Substitutions in a nanobody against a DUF5675 domain-containing protein

The target was a DUF5675 domain-containing protein: MELVLDRNPTVNECTIGGLFVDGVFECFTLEDAIRETKIAGRTAIPPGRYRITLENSPRFGPDTITINGVPGFTGVRMHAGNDIDDTEGCPLVGAQVVGQRIVGGTSRPALHALKTKVIGAIRSRGESCWITVNNPD

The starting nanobody, numbered sequentially like the target, was: QVKLQESGGGLVQPGGSLRLSCASSVPLSSDIIMGWYRQAPGKQRELVAGIFGNGFTQYADSVKGRFTISRDDAKNTVFLQMNSLTTEDTAVYYCNAKRLRRRQVEKYWGQGTQVTVSS

A model of the two together, with the target as the first chain:
């Protein structure tokens, strides 16, 4: 399974993106700012290709989508939230975006749909899962 | 190659409405994302609205509640309904398509249509 995160330019410390699953648009993403120099808790992960695993998270529970091997980051997880105050470098997911916010009530359903697909790939089909993170041109 | 043709621009008074259309040379599918961008003189190009094959939408703060993006897959056309227009909406409006190729996104642009909001 191949995930692709296509980022728009950072606006007001917030980076909106689109997430594709095996070439099909899945949902929007919301991340902190793209930076050359990391500011802890306020920086989007570097562009690259990373392995996804399903991990137990004390905060987010079982089968948490985890992005591995990220330089300078630990515990990078895809989770629910609506704005940059809800993330410390992790990508948030949502079904609708206005400006630099995920519309309330659309984050958890989008995460559930994404997790169902990733769990199906890893647990049921025994596939590896990867995410490619692309910066804006 | 995806070719895009915009129409529906023009001169309108403040408070008026316009409907922009964008015809695509290829079928609208789940791997092609359509959107509208605008560029005012001396400003950077900005996103106005986006629509995805699954019906998910995106809007700029400045147009929320006034503009509506929609698609007609049978006509390979995307629309932007623009209501309650102000002079700040004056710009060239560009249709955009994005296609995912392997792990890269290819971007296509129309030629643009001028929208002028003036008394």
């Amino acid at each position: 399974m191949e995930l692709v995160l296509d980022r728009n330019p950072t606006v007001n410390e917030c980076t909106i993106g689109g997430l594709f699953v095996d070439g099909v648009f899945e949902c929007f993403t919301l991340e902190d700012a793209i930076r050359e120099t990391k500011i802890a808790g306020r920086t989007a992960i570097p562009p690259g290709r990373y392995r996804i695993t399903l991990e137990n998270s004390p905060r987010f529970g079982p089968d948490t989508i985890t992005i591995n091997g990220v330089p300078g980051f630990t515990g990078v997880r895809m989770h629910a939230g609506n704005d940059i105050d809800d993330t410390e470098g992790c990508p948030l997911v949502g079904a609708q975006v206005v400006g630099q916010r995920i519309v309330g009530g659309t984050s958890r359903p989008a995460l559930h749909a994404l997790k169902t697909k990733v769990i199906g790939a890893i647990r049921s089909r025994g596939e590896s899962c990867w995410i490619t993170v692309n910066n804006p041109d | 190659q995806v070719k895009l043709q915009e129409s529906g621009g023009g001169l309108v008074q403040p408070g008026g409405s316009l409907r922009l259309s964008c015809a695509s040379s290829v079928p609208l599918s789940s791997d092609i994302i359509m959107g509208w961008y605008r560029q005012a003189p001396g400003k950077q190009r900005e996103l106005v609205a986006g629509i995805f094959g699954n019906g998910f939408t995106q809007y700029a703060d400045s147009v929320k509640g006034r503009f509506t993006i929609s698609r007609d897959d049978a006509k390979n056309t995307v629309f932007l309904q623009m209501n309650s227009l102000t002079t700040e909406d004056t710009a060239v409006y560009y249709c955009n398509a994005k296609r995912l190729r392997r792990r890269q996104v290819e971007k296509y642009w129309g030629q643009g249509t001028q929208v002028t909001v003036s008394s």

Every structure and effect described here came from computational prediction, and none was measured.

1. The first mutant changed binder Lys98 to Arg in CDR3, where the lysine formed a salt bridge with target Asp6. It appeared to impair predicted binding relative to the starting design, which remained the reference. Arginine kept the salt bridge and added a hydrogen bond to target Asn8, so the contacts did not explain the loss.

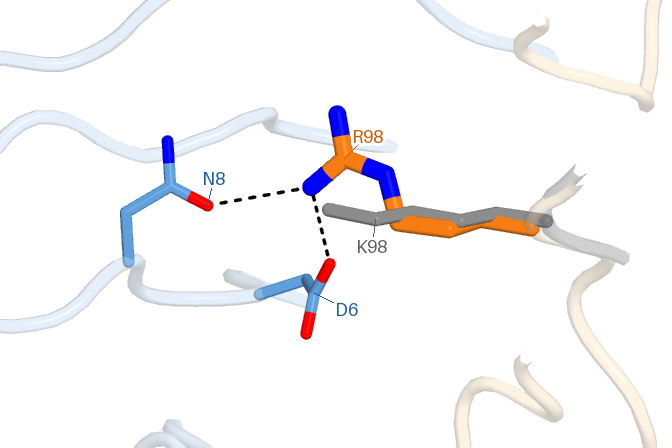
Lys98 to Arg beside target Asp6 and Asn8, with the old side chain gray, the new one orange and target residues blue. The close-ups each come from a single predicted structure, whose polar contacts are dashed; the description keeps to bonds found in a majority of the models.

2. Binder Phe56, in CDR2, lay against target Phe25, Cys27 and Ala95. Carrying Phe56 to Asp, the modelled complex appeared far less stable than the reference. Aspartate found no lasting partner, and binder Asn54 and Tyr59 lost hydrogen bonds to the target backbone, although binder Lys107 gained a salt bridge with target Asp6. A short, charged side chain probably could not cover this nonpolar patch.

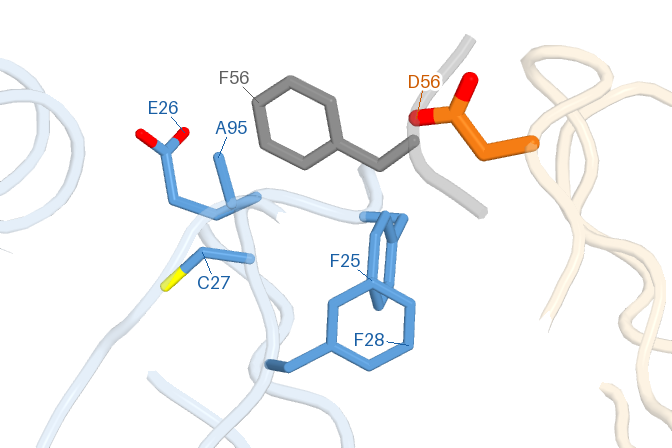
Phe56 to Asp, with target Phe25, Cys27 and Ala95.

3. Next came binder Thr57 to Trp in CDR2, where threonine only grazed target Phe28, Ala95, Gln96 and Val97. This mutant was predicted to bind far more strongly and became the reference. Tryptophan rested against target Gln96, Val98 and Val103, while its backbone hydrogen-bonded to that of target Ala95 and Val97. Binder Gly55 gained a hydrogen bond to target Gln96, and binder Val105 reached target Phe20, though binder Phe52 lost target Phe28 and binder Asn54 lost its bond to target Glu26. The broad ring plausibly held CDR2 in position to pair with the target strand.

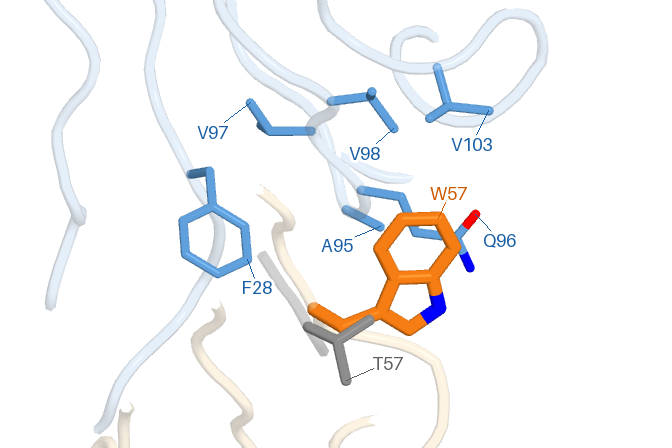
Thr57 to Trp, with target Ala95, Gln96, Val97, Val98 and Val103.

4. This mutant combined Phe52 to Tyr, Gly53 to Asn and Asn54 to Lys in the binder's CDR2. Only Phe52 had a steady contact, with target Phe25. The set was predicted to make a better binder and was carried into the reference. Tyrosine stayed on target Phe25, and the other positions still had no regular partner. The contacts offered no explanation, and no single substitution could be credited.

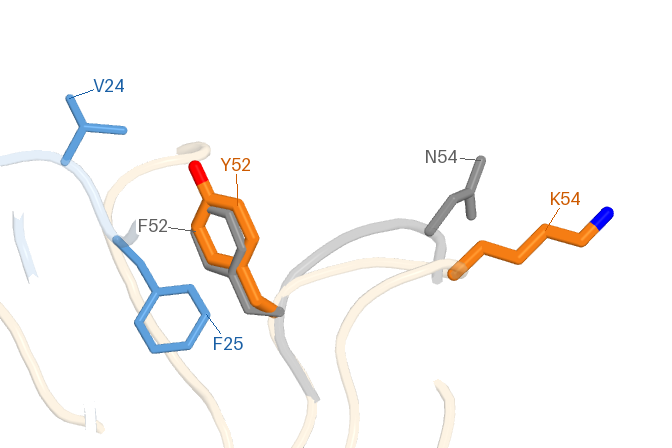
Phe52 to Tyr and Asn54 to Lys, with target Val24 and Phe25.

5. Binder Asp31 to Leu, Tyr52 to Leu and Arg103 to Gly were tried together. Asp31, in CDR1, brushed target Gly23 and Val24, and Tyr52 touched target Phe25. Arg103, in CDR3, formed a salt bridge with target Glu2, lay against the like-charged target Arg49 and hydrogen-bonded through its backbone to target Asn134. The prediction was a far poorer binder than the reference. It could not be placed on the target with confidence, leaving no new contacts to interpret and the cause unresolved.

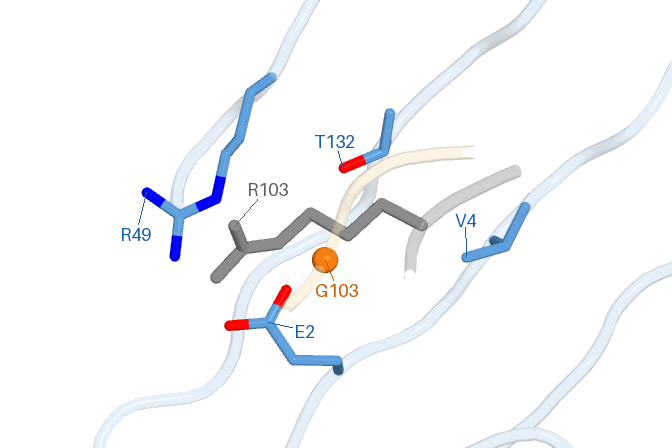
Arg103 to Gly, with target Glu2, Val4, Arg49 and Thr132.

6. The binder's CDR3 received Leu100 to Ile, Arg103 to Leu and Val105 to Ile. Leu100 touched target Val4, Phe20 and Gly23, Arg103 paired with target Glu2, and Val105 met target Asp6 and Phe20. This form was predicted to grip the target less tightly than the reference. Ile100 kept the same neighbors, Ile105 touched target Val4, Asp6 and Asn134, and binder Lys107 gained a salt bridge with target Asp137. Leu103 merely leaned on target Glu2. Losing that charge pair may have mattered, but its effect was not isolated.

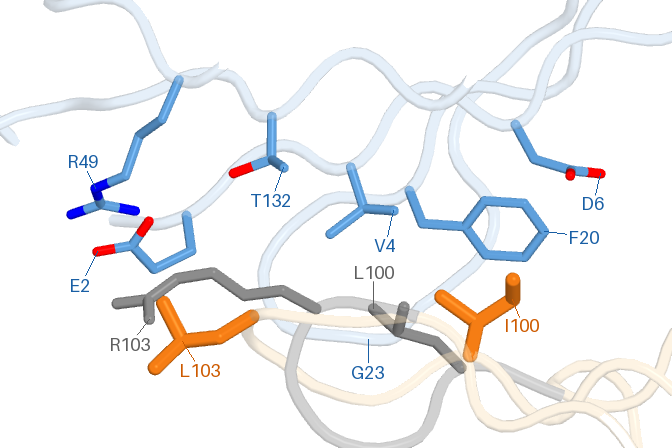
Arg103 to Leu and Leu100 to Ile, with target Glu2, Val4, Phe20, Gly23 and Arg49.

7. Binder Trp57 to Thr reversed an earlier substitution. The tryptophan touched target Gln96 and Val103 and paired its backbone with target Ala95 and Val97. In the model, the reversal greatly impaired binding. Threonine made only glancing contact, and the links from binder Gly55 to target Gln96 and binder Val105 to target Phe20 disappeared. Small gains elsewhere did not compensate, supporting the idea that the large ring anchored the loop.

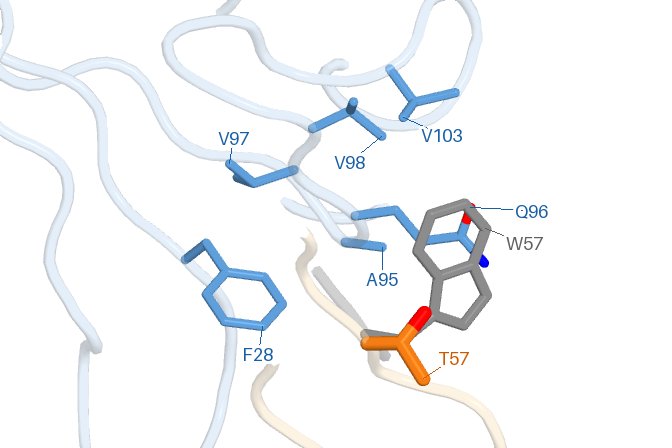
Trp57 to Thr, with target Phe28, Gln96, Val97 and Val103.

8. Binder Lys98 to Arg was tried again, now that the lysine reached target Asn8 as well as Asp6. The predicted complex was far less stable than the reference. Arginine kept both interactions, and binder Tyr52 gained target Phe28, but binder Trp57 lost its backbone bond to target Ala95. The bulkier charged group may have shifted how the nanobody sat, though the local contacts again gave no reason.

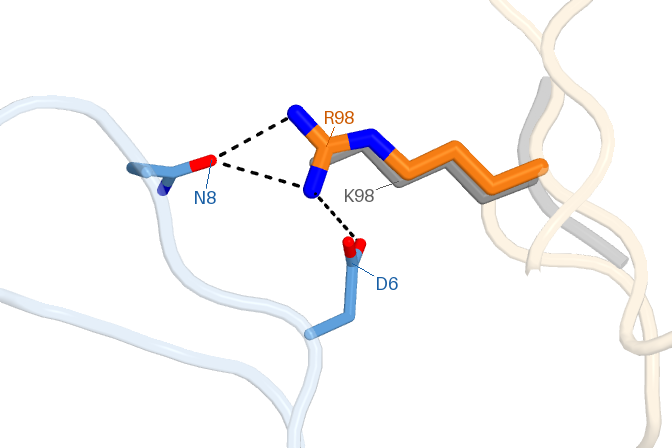
Lys98 to Arg, with target Asp6 and Asn8.

9. Binder Gln104 to Asn shortened a CDR3 side chain that scarcely reached target Asn134. The mutant was expected to bind about as strongly as the reference, which was kept. Asparagine made the same marginal contact, suggesting that neither amide contributed much.

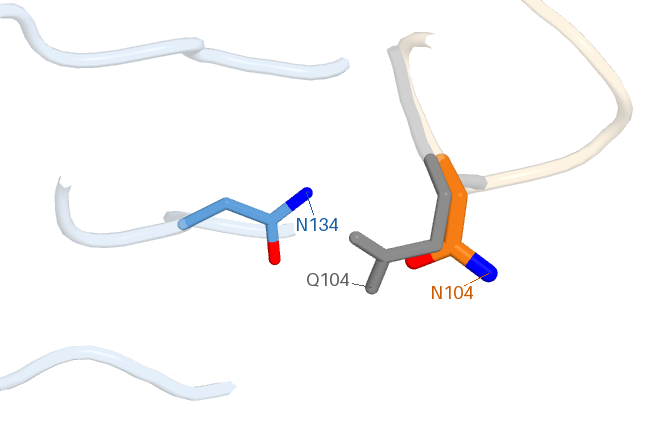
Gln104 to Asn, with target Asn134.

10. Binder Tyr52 to Ile replaced the ring resting on target Phe25. This was predicted to leave binding essentially unchanged, and tyrosine was retained. Isoleucine touched both target Phe25 and Phe28, so a branched nonpolar side chain apparently served as well as an aromatic one.

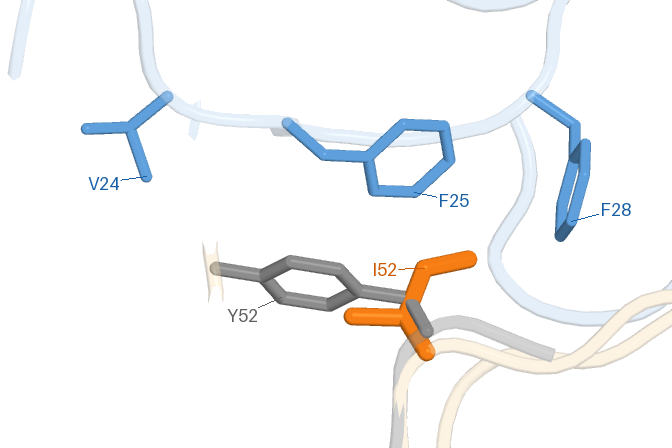
Tyr52 to Ile, with target Val24, Phe25 and Phe28.

11. Binder Tyr52 to Phe, Trp57 to Thr and Arg103 to Gly altered the residues facing target Phe25, the Ala95 to Val97 stretch and Glu2, respectively. The mutant was likely a far poorer binder than the reference, by prediction. Phe52 touched target Phe25 and Phe28, Thr57 kept only the backbone bond to target Val97, and Gly103 had no stable contact. Removing tryptophan had been very costly alone and could account for this result, leaving the other effects unknown.

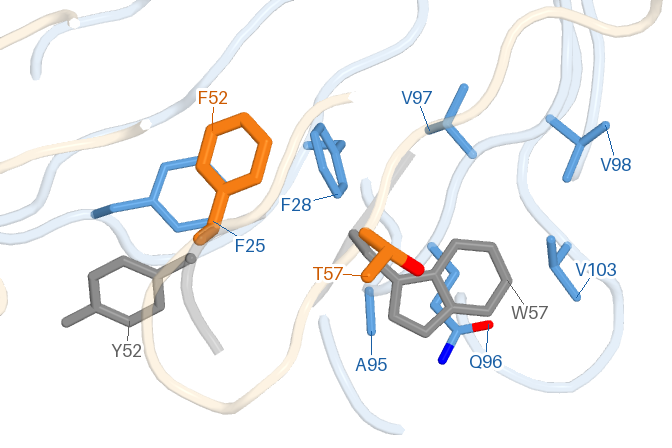
Trp57 to Thr and Tyr52 to Phe, with target Phe25, Phe28, Gln96 and Val97.

12. Binder Ile33 to Val trimmed a CDR1 side chain lying against target Phe20 and Phe25. The valine form was predicted to grip about as tightly as the reference and was not adopted. It still reached both rings, so the extra methyl group seemed dispensable.

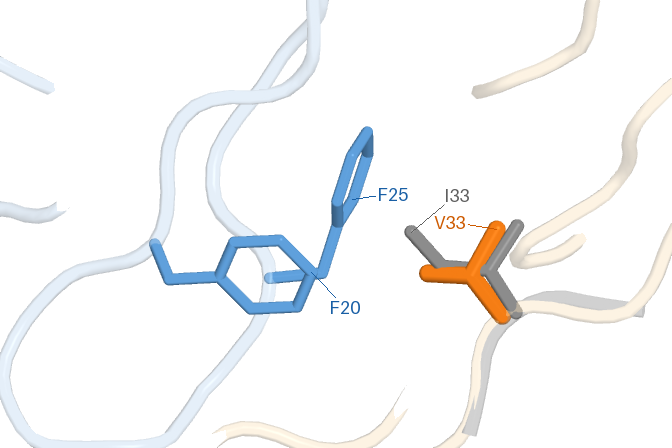
Ile33 to Val, with target Phe20 and Phe25.

13. Binder Leu28 to Ile changed a CDR1 residue with no persistent target contact. Modelled binding appeared largely unaffected, and the reference stood. Isoleucine also stayed clear of the target, as might be expected for a conservative change outside the interface.

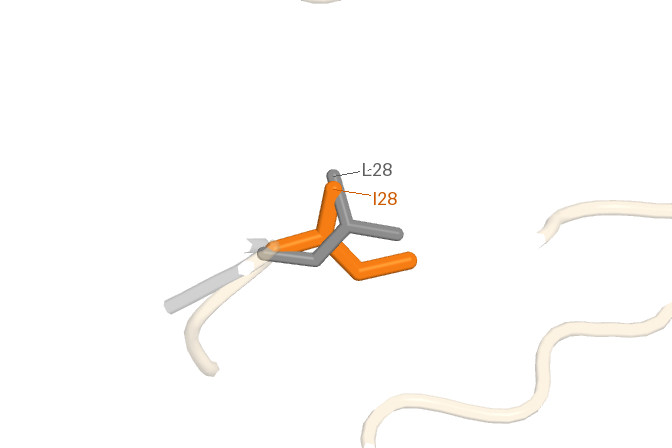
Leu28 to Ile, with no target residue near enough to be drawn.

14. Binder Leu100 to His put a polar ring where leucine met target Val4, Phe20 and Gly23. The computed complex was far less stable than the reference. Histidine kept those neighbors and added a hydrogen bond to the backbone of target Gly23. The contacts did not reveal the penalty, but the rigid ring may have fitted the space poorly.

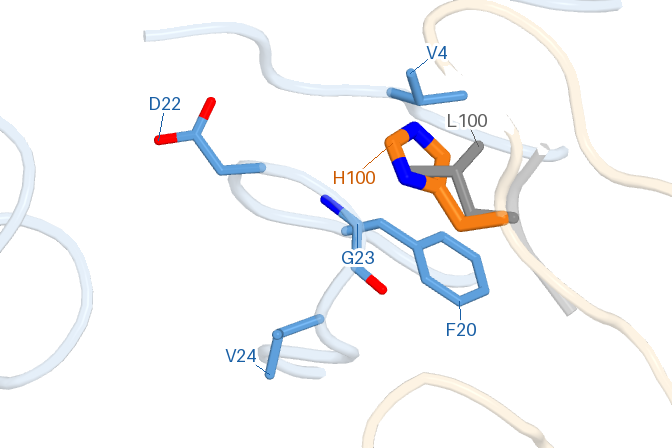
Leu100 to His, with target Val4, Phe20 and Gly23.

15. Binder Trp57 to Asp replaced the residue that lay on target Gln96 and Val103 and bonded to the neighboring target backbone. This mutant was predicted to bind far less strongly than the reference. Aspartate only skimmed the surface, and binder Gly55 lost its bond to target Gln96. Since neutral threonine had also fared badly, lost bulk was a likelier common cause than charge.

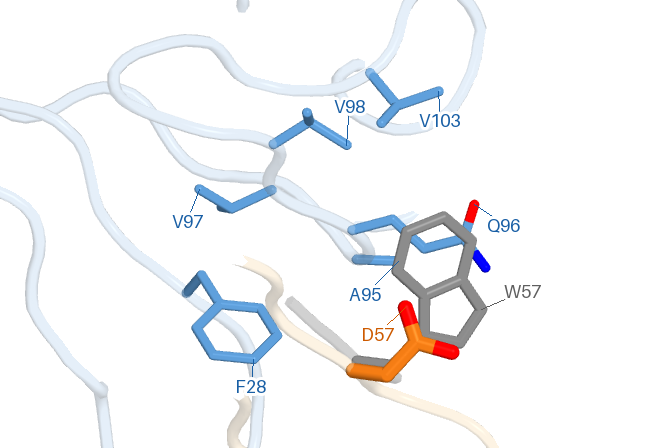
Trp57 to Asp, with target Ala95, Gln96, Val97 and Val103.

16. Binder Phe56 to Glu returned to the ring covering target Phe25, Cys27 and Ala95. It was predicted to make a poorer binder than the reference. Glutamate still touched target Phe25 and Ala95 but lost Cys27. Its longer chain may have preserved some packing that aspartate could not, although the two were tested against different references.

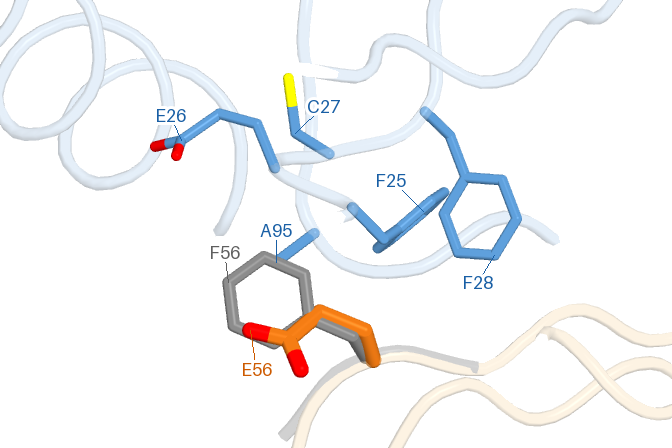
Phe56 to Glu, with target Phe25, Cys27 and Ala95.

17. Binder Trp57 to Thr, Gln58 to Met and Arg103 to Gly came together. Trp57 lay along target Ala95 to Val97, Gln58 touched target Phe28 and Val97, and Arg103 paired with target Glu2. The prediction was a far poorer binder than the reference. Met58 additionally reached target Ile16, and binder Lys54 paired with target Glu26, though close to the like-charged target Lys117. Thr57 retained only its bond to target Val97, Gly103 hardly touched the target, and binder Lys107 lost target Asp6. The missing tryptophan could again explain the decline, so methionine could not be judged.

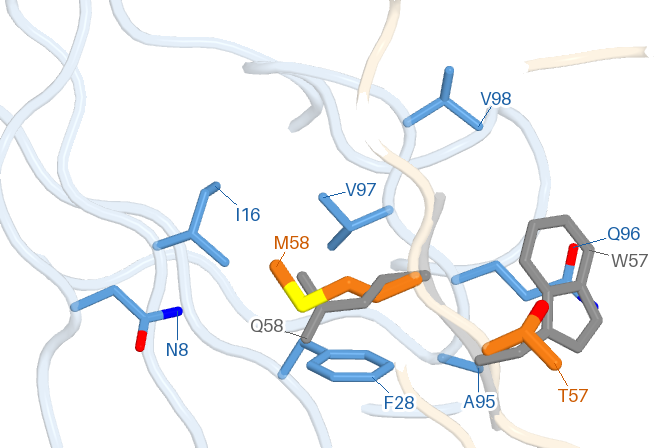
Trp57 to Thr and Gln58 to Met, with target Ile16, Phe28, Gln96 and Val97.

18. Binder Leu100 to Asn placed an amide where leucine touched target Val4, Phe20 and Gly23. This form was predicted to grip more tightly and became the reference. Asparagine preserved those contacts and hydrogen-bonded to the backbone of target Gly23. Histidine had made that bond too, so the advantage probably lay in supplying it from a compact side chain with a shape close to leucine's.

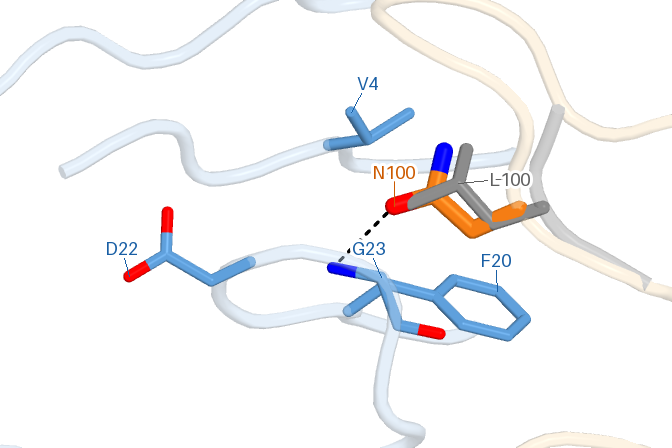
Leu100 to Asn, with target Val4, Phe20 and Gly23.

The best design carried Phe52 to Tyr, Gly53 to Asn, Asn54 to Lys, Thr57 to Trp and Leu100 to Asn. It was predicted to bind far better than the start, with a confidently modelled interface. Its sequence was: QVKLQESGGGLVQPGGSLRLSCASSVPLSSDIIMGWYRQAPGKQRELVAGIYNKGFWQYADSVKGRFTISRDDAKNTVFLQMNSLTTEDTAVYYCNAKRNRRRQVEKYWGQGTQVTVSS

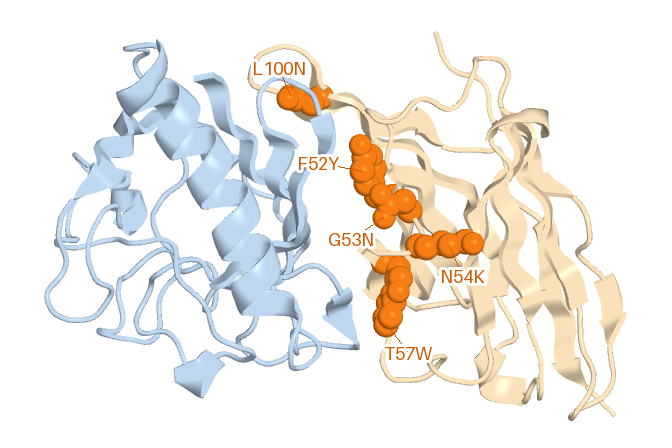
The final complex, with the target pale blue, the binder pale orange and side chains differing from the start as orange spheres.

The predictions favored a binder whose CDR2 backbone ran along target Ala95 to Gly99, supported by tryptophan at binder position 57 against target Gln96 and Val103. Beside it, they favored phenylalanine at binder position 56 over target Phe25, Cys27 and Ala95. The binder's other contacts with the target's aromatic rings were more tolerant, accepting Tyr or Ile at 52 and Ile or Val at 33.

In the binder's CDR3, the predictions favored lysine at 98 opposite target Asp6 and a compact asparagine at 100 reaching the backbone of target Gly23. Arginine at binder position 103, opposite target Glu2, seemed worth keeping, although it was never changed alone. The binder choices to avoid were small residues at 57, acids at 56, arginine at 98 and histidine at 100, the last two showing that an added hydrogen bond did not guarantee stronger predicted binding.